# Reading the interface of a minibinder for MazF

The target is the mRNA interferase MazF from Actinomycetes, a member of a family of RNA-cleaving bacterial toxins. The site combines largely hydrophobic strands with neighbouring helices and loops rich in acidic residues.

Target sequence: MTRSGGPPPQVLRGRIVAAVIDEELGEKYYLVVSNNRRNRRLDDFLAVRLTTSRKPDLDTIVTIDDPQSSWTGAVLCDDIVAIFKSEVTREEGALSPSTMSRVDQALRSALSL

The starting design, a helical minibinder of 87 residues: MSERQIRGKLKRILRAVEELFAKYDLPEKIRKRLGLLYDLIQINLEIGRVESGIRKIEEFLRLVRGAVPEEEYERIKAIVLSEDEEQ

In silico complex, binder last:
């Protein structure tokens, strides 16, 4: 939470946030994947970890190749974590709808749906 | 890891979670994260993603270590990582 005295930042599906959820890991980047009704109503949201490392070609990993995104790397869709809004340190950009469609498919695979 | 070994490990992890939740008034953040990690461990091990399951077990143990006394952490670690020591 980077604001004081104003309305809290909105946590929206498809947006990237920086957060500290584990002091040993430090600040990491996460992609919001929970639906926006939940995001508005609860103190926490569900997210998956982003990484700049190349990963094996798995159906749960989405390579970010959007030419207009400042992000490069991968979305680890099997690495789902609950993050509290108070743990968010920065809001970043968003992934494209086409990348999010691939994330949707990878999440279904990660959860065996 | 065999299917039977996976089922035994999942049963022990679940019992450890239940005991922790009953014994300690853990912060909501920790309870939600431990519960989610158990679910993800179960999914990954049951569908054959053993490496991913193991990484989540390691994360589970890190959360427990930060949330309970060291002696309790060591007991839970032994339950989760080794079957032979607790019959």

All structures and binding effects described here are computed predictions, not experimental measurements.

Target residues are always labelled as such, and all others belong to the binder. At the start, binder helix 2 lays L36 and L40 across target I80 to A82, flanked by K29, K32 and R33 at one end and I43 at the other. R49, in the following loop, and S52 and K56, in helix 3, add polar contacts.

Each mutant is made from the template, meaning the best design so far, and is compared with it. The starting design is the first template.

## 1. R33L and N44M

Could R33L with N44M weaken the interaction with the target? Yes, the pair is predicted to weaken it greatly.

R33 rests against target I21, hydrogen-bonds to the backbone of target A82 and forms a salt bridge with target E87. Leucine can supply neither polar interaction. N44, farther along helix 2, only grazes target D78. The mutant cannot be placed reliably on MazF, and the effects of the swaps cannot be separated here. Neither is kept.

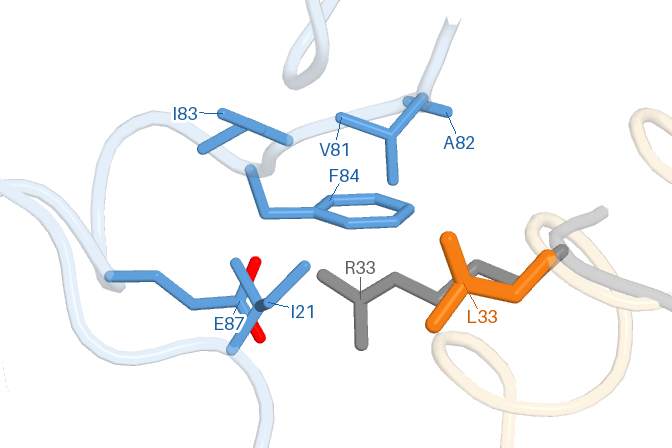
R33L overlaid on the template's pose, with the old side chain in gray, the new one in orange and target residues, including I21, A82 and E87, in blue. Each close-up shows one of several predicted models, with close polar atoms joined by dashes; the text counts only contacts that most of the models share.

## 2. R33Y

What does R33Y do to the strength of the complex? It weakens the modelled complex severely.

Tyrosine is large and can donate a hydrogen bond, but it has no positive charge for target E87. Its rigid ring probably also struggles to follow arginine's path to the backbone of target A82. No dependable bound arrangement emerges, and R33 stays.

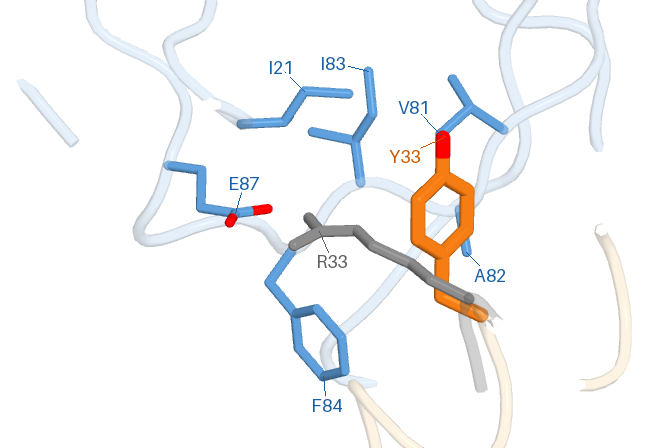
R33Y overlaid on the template's pose, near target I21, A82 and E87.

## 3. I43V

Might I43V make this a weaker binder of the target? Yes, a far weaker one is predicted.

I43, in helix 2, makes a hydrophobic contact with target L111. Valine keeps the branched shape but is a carbon shorter, so it may fall short of that leucine. The mutant's position on the target is too uncertain to confirm this, and the swap is dropped.

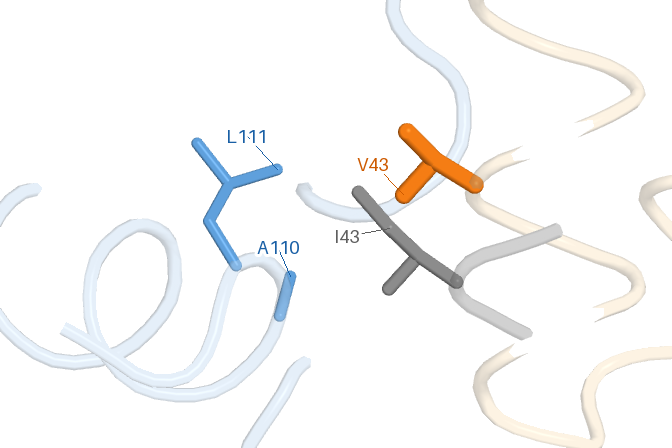
I43V beside target A110 and L111.

## 4. R49H and S52H

Is R49H with S52H an upgrade? No, it is a predicted downgrade.

R49 forms a salt bridge with target D59 and a hydrogen bond with target S109, while S52 hydrogen-bonds to target D78. Histidine is shorter than arginine and mostly neutral, yet much bulkier than serine. Either lost charge or crowding could be responsible, and there is no reliable bound structure to decide between them. The template is unchanged.

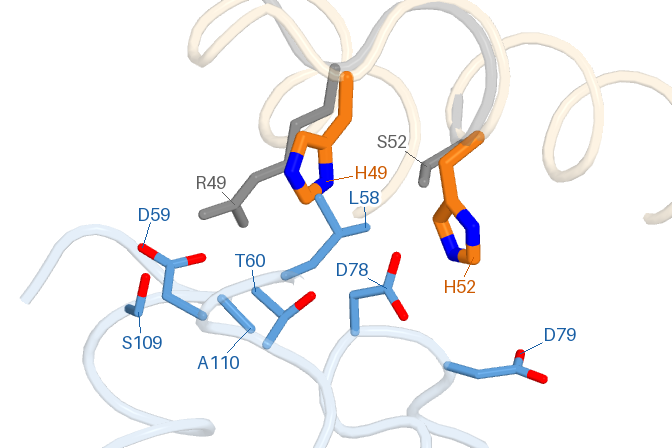
R49H and S52H overlaid on the template's pose, near target D59, D78 and S109.

## 5. K29L

Does K29L weaken the interaction between the binder and the target? Yes, the computed interaction is much weaker.

K29, in helix 2, lies against the ring of target F84. Leucine might seem a natural partner for that ring, but the mutant finds no convincing placement. Lysine's reach, or its charge near an acidic surface, may matter more than hydrophobicity alone. K29 stays.

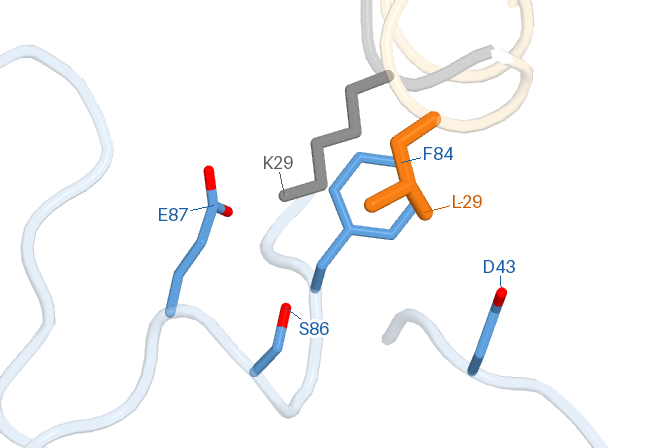
K29L beside target F84, S86 and E87.

## 6. R33M

Could R33M weaken the interaction with the target? Yes, a large loss is expected.

Methionine resembles arginine's long, flexible stem and could in principle still cover target I21. It lacks the charged tip that engages target A82 and E87, however. The mutant has no well-defined binding mode, which suggests that the stem is not enough, and it is set aside.

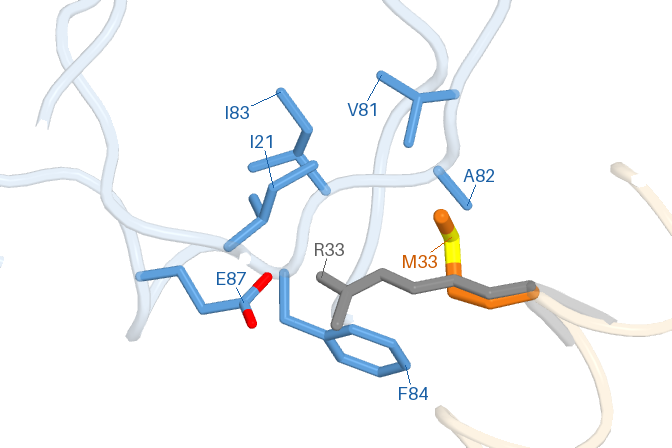
R33M overlaid on the template's pose, near target I21, A82 and E87.

## 7. K29S

What does K29S do to the strength of the complex? It lowers the predicted strength sharply.

Serine is polar but probably too short to lie along target F84, and the mutant's placement is uncertain. Both serine and leucine give up length and positive charge, so either property could explain the preference for lysine, which is retained.

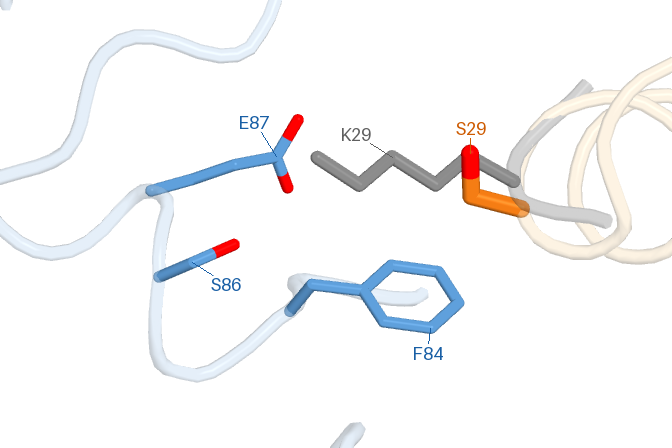
K29S overlaid on the template's pose, near target F84, S86 and E87.

## 8. K29I and R33T

Would K29I with R33T make this a weaker binder? Yes, a much weaker one in the prediction.

Short, branched, neutral side chains replace the long, basic ones that reach target F84 and E87. No trustworthy complex results. This agrees with the single swaps at both positions, although the share of each is unknown. Both are discarded.

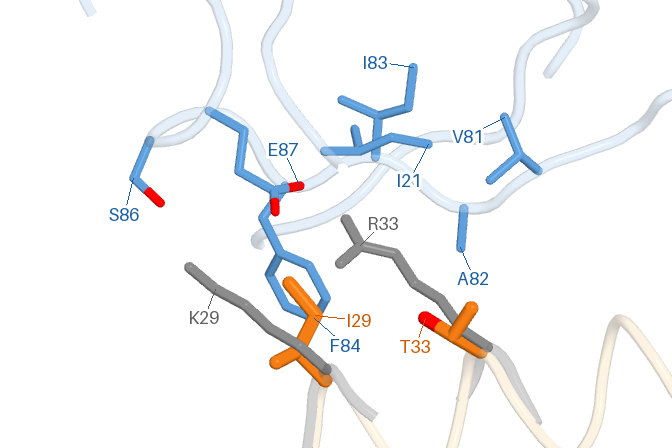
K29I and R33T overlaid on the template's pose, near target I21, A82, F84 and E87.

## 9. R33L

Is R33L alone an upgrade? No, it is modelled as a steep downgrade.

Leucine's side chain cannot bond to the backbone of target A82 or pair with target E87, and the binder again lacks a clear position. R33L is therefore sufficient for a loss like that of mutant 1, leaving the effect of N44M unknown. The starting design remains the template.

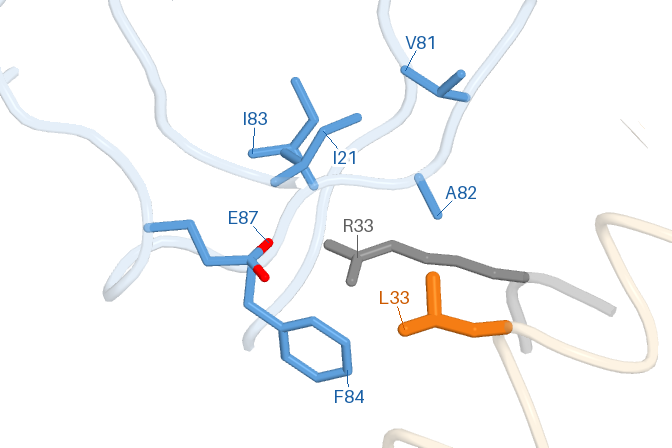
R33L beside target I21, A82 and E87.

## 10. N44F

Does N44F weaken the interaction between the binder and the target? No, the predicted interaction tightens greatly.

Where asparagine only brushes target D78, phenylalanine settles against both target D78 and L111. The ring plausibly fills open space and extends the hydrophobic patch that I43 forms with target L111. Elsewhere, I47 now meets target L111 and S112, and K29 meets target E87, suggesting that helix 2 sits more snugly along its length. This mutant becomes the template.

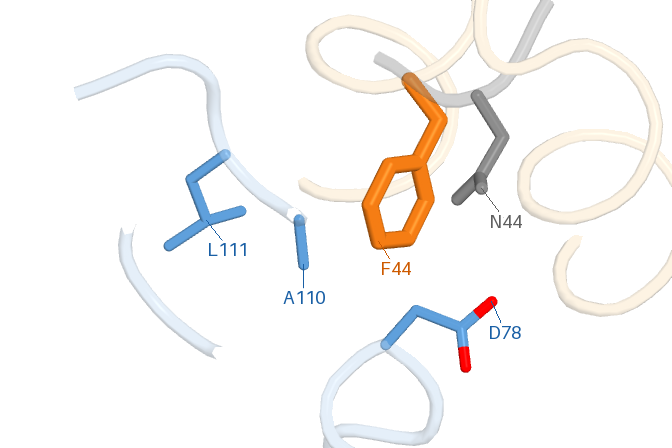
N44F beside target D78, A110 and L111.

## 11. L37A and G66K

Could L37A with G66K weaken the interaction with the target? That is unlikely, as the pair is predicted to strengthen it.

Position 37, in helix 2, has no lasting target contact before or after. G66, in helix 3, has none either, but lysine there reaches target D22 and forms a salt bridge. K29 also gains a hydrogen bond to target S86, while K56 loses its packing against target D79. The new charge pair is the most evident explanation, though neither swap is tested alone. Both join N44F in the template.

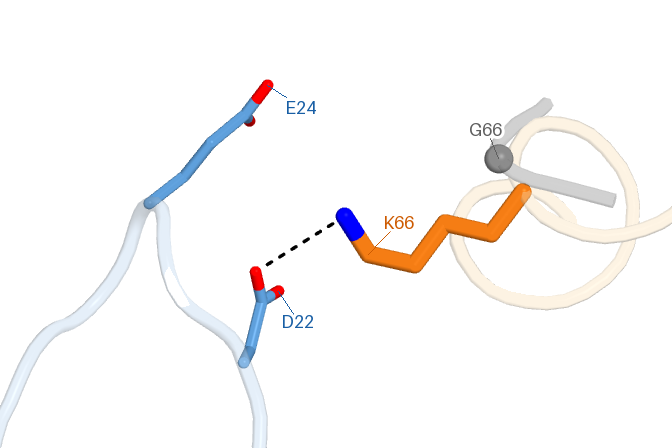
G66K beside target D22 and E24.

## 12. I47L and R55K

What does I47L with R55K do to the strength of the complex? It weakens the computed complex.

In helix 2, leucine touches target L111 and S112 as isoleucine does. In helix 3, lysine preserves arginine's salt bridge with target D78, and K56 even regains its packing against target D79. The contacts do not explain the loss, and neither swap is kept.

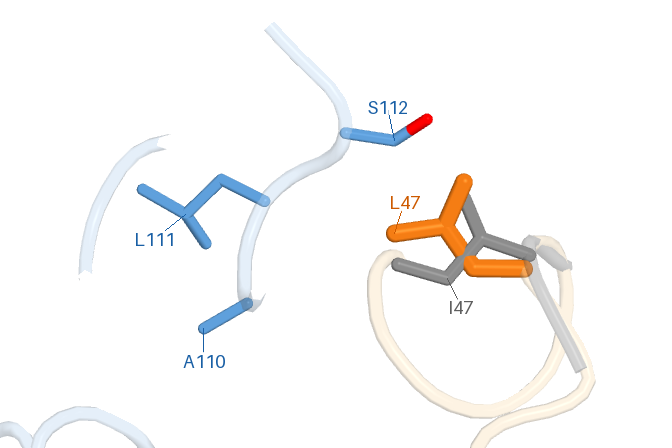
I47L beside target A110, L111 and S112.

## 13. R33Y

Might R33Y make the present template a weaker binder? Yes, it is expected to bind far more weakly.

This time the mutant's contacts can be read. Tyrosine lies against target A82 and F84 and hydrogen-bonds to target E87, but the salt bridge, the backbone hydrogen bond and the contact with target I21 are gone. K29 also loses its hold on target S86 and E87, and K56 its salt bridge with target D79.

New packing of K32 against target D44 and a salt bridge from R62 to target D22 apparently do not compensate. R33 stays.

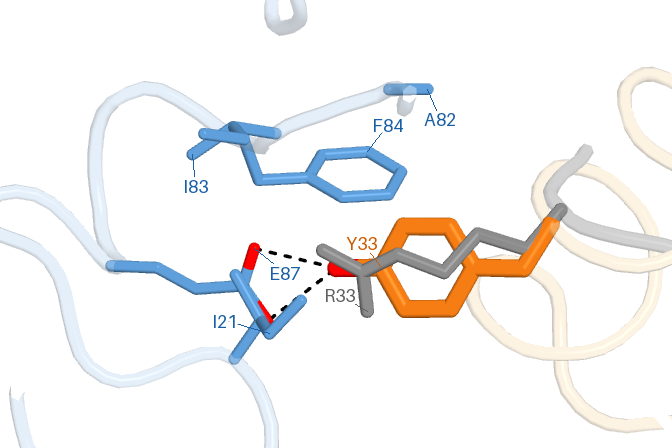
R33Y beside target I21, A82, F84 and E87.

## 14. A78K

Is A78K an upgrade? No, the prediction makes it more of a sidegrade.

Position 78 lies in helix 4, where neither alanine nor lysine makes sustained contact with MazF. Extra positive charge seems to offer little without an acidic partner in reach. The swap is not carried forward.

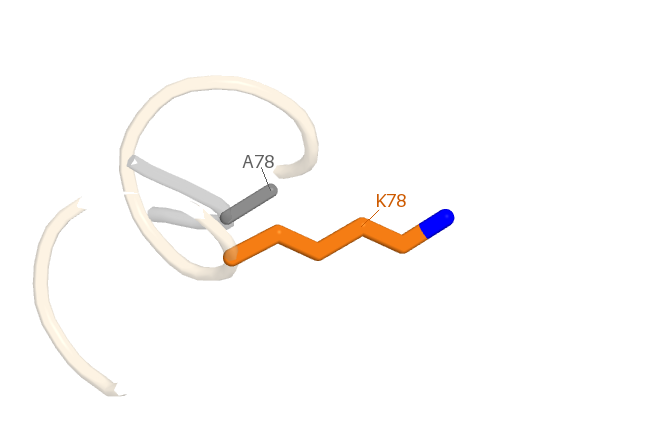
A78K, with no target residue near enough to be drawn.

## 15. R31A and E83D

Does R31A with E83D weaken the interaction between the binder and the target? No, the modelled interaction is essentially unaffected.

Although position 31 belongs to helix 2, it has no consistent target contact with either side chain. The same holds for position 83, in a loop near the binder's end. K56 picks up packing against target D79 without evident benefit, and the template stays as it is.

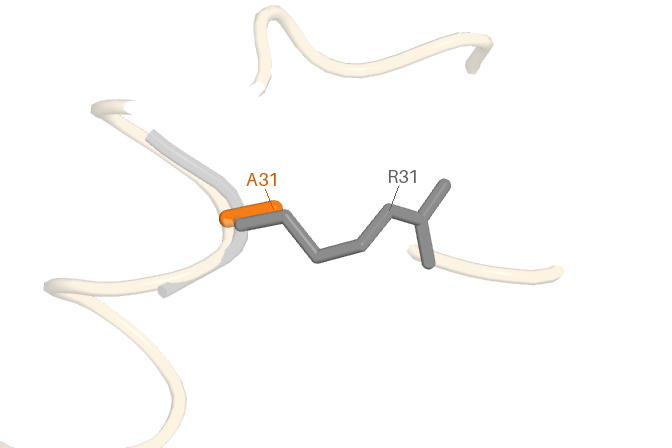
R31A, with no target residue near enough to be drawn.

## 16. K32E and F44N

Could K32E with F44N weaken the interaction with the target? Yes, it is predicted to weaken it drastically.

K32 forms a salt bridge with target D44 and leans on target F84, so glutamate would bring like charges together. F44N removes the ring that covers target D78 and L111, undoing mutant 10. That reversal could account for much of the loss, so the cost of K32E is unknown. The mutant has no reliable placement and is dropped.

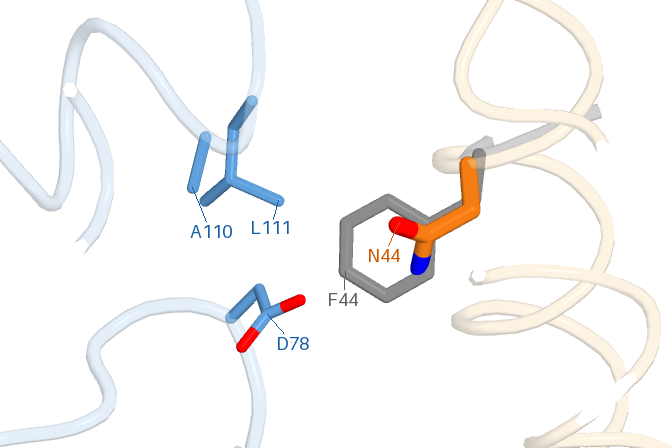
F44N overlaid on the template's pose, near target D78, A110 and L111.

## 17. S52H and K66R

What does S52H with K66R do to the strength of the complex? The computed strength falls a long way.

Histidine keeps serine's hydrogen bond and packing with target D78. Arginine at 66 exchanges the salt bridge with target D22 for a hydrogen bond to the backbone of target I21. Meanwhile R33 gains contact with target F84, and K29 loses contact with target E87.

The lost salt bridge may matter, as may histidine's bulk, since S52H also appears in mutant 4. Neither swap is isolated, and neither is kept.

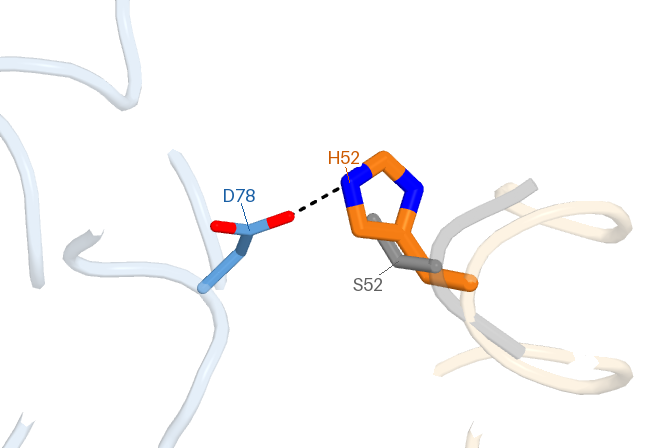
S52H beside target D78.

## 18. E28V

Would E28V make this a weaker binder of the target? No, it is predicted to be about equivalent.

Position 28, in helix 2, only skims target F84, whether it holds glutamate or valine. It is probably too peripheral for a hydrophobic side chain to bury useful surface. The template keeps E28.

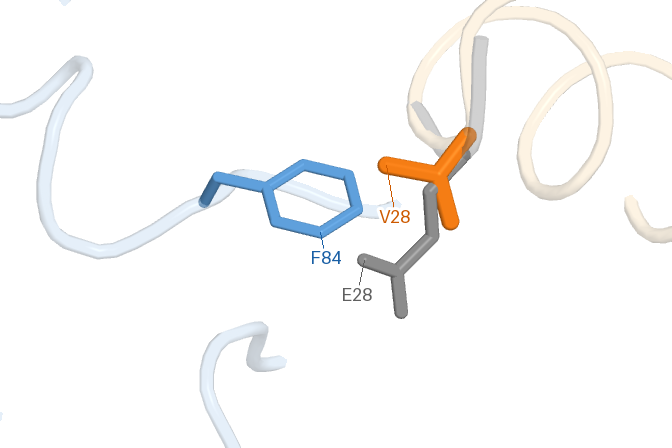
E28V beside target F84.

## 19. K32F and R33Y

Is K32F with R33Y an upgrade? No, it is a major predicted downgrade.

Neutral rings replace the charges that pair with target D44 and E87, and no convincing complex forms in the model. R33Y alone already causes a large loss on this template, so little can be concluded about K32F. Both swaps are rejected.

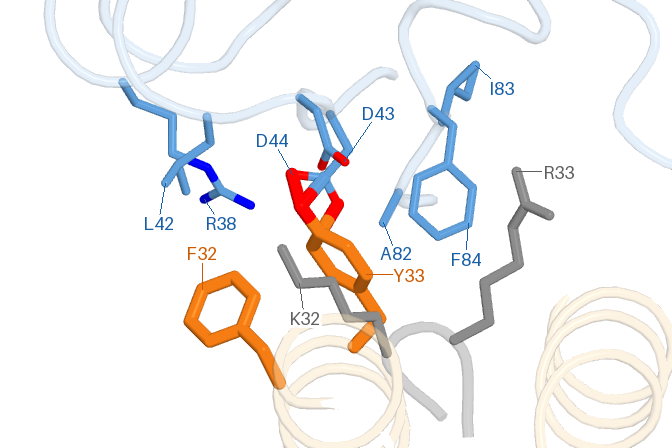
K32F and R33Y beside target D44, A82 and F84.

## The best design

Mutant 11, carrying L37A, N44F and G66K, is the best of the series. It is predicted to bind far better than the starting design, and its interface is modelled with confidence.

Final sequence: MSERQIRGKLKRILRAVEELFAKYDLPEKIRKRLGLAYDLIQIFLEIGRVESGIRKIEEFLRLVRKAVPEEEYERIKAIVLSEDEEQ

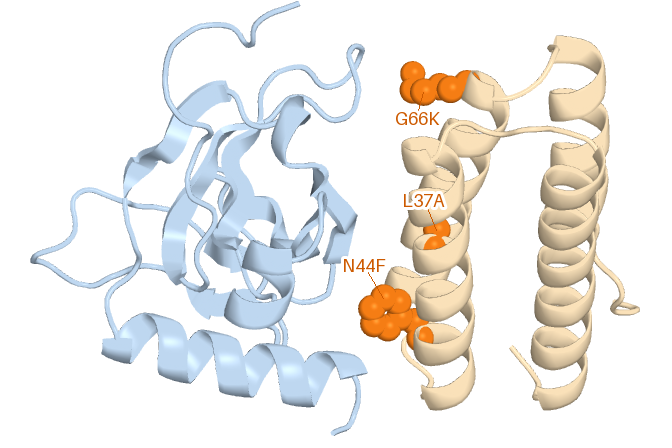
The whole final complex, with the target in pale blue, the binder in pale orange and the side chains that differ from the start as orange spheres.

## What this target wants from a binder

The predictions favor a hydrophobic stripe along helix 2. L36 and L40 cover target I80 to A82, although neither is varied here, and I43, F44 and I47 gather around target L111. Phenylalanine at 44 gives the clearest gain, while shortening I43 to valine is very costly.

Around that stripe, they favor long, basic side chains. Arginine at 33 is the best-supported choice, probably because it combines packing, a backbone hydrogen bond and a salt bridge with target E87. Lysine at 29, beside target F84, is strongly preferred to leucine or serine. K32, R49, R55, K56 and K66 pair with target D44, D59, D78, D79 and D22, respectively, and the small S52 hydrogen-bonds to target D78, though no mutant isolates their contributions.

The predictions argue against replacing K29 or R33 with neutral residues, and against assuming that conservative swaps at the interface are harmless. Swaps at 28, 31, 78 and 83 make little difference, so added charge or hydrophobic surface appears most useful where it can reach a matching partner on MazF.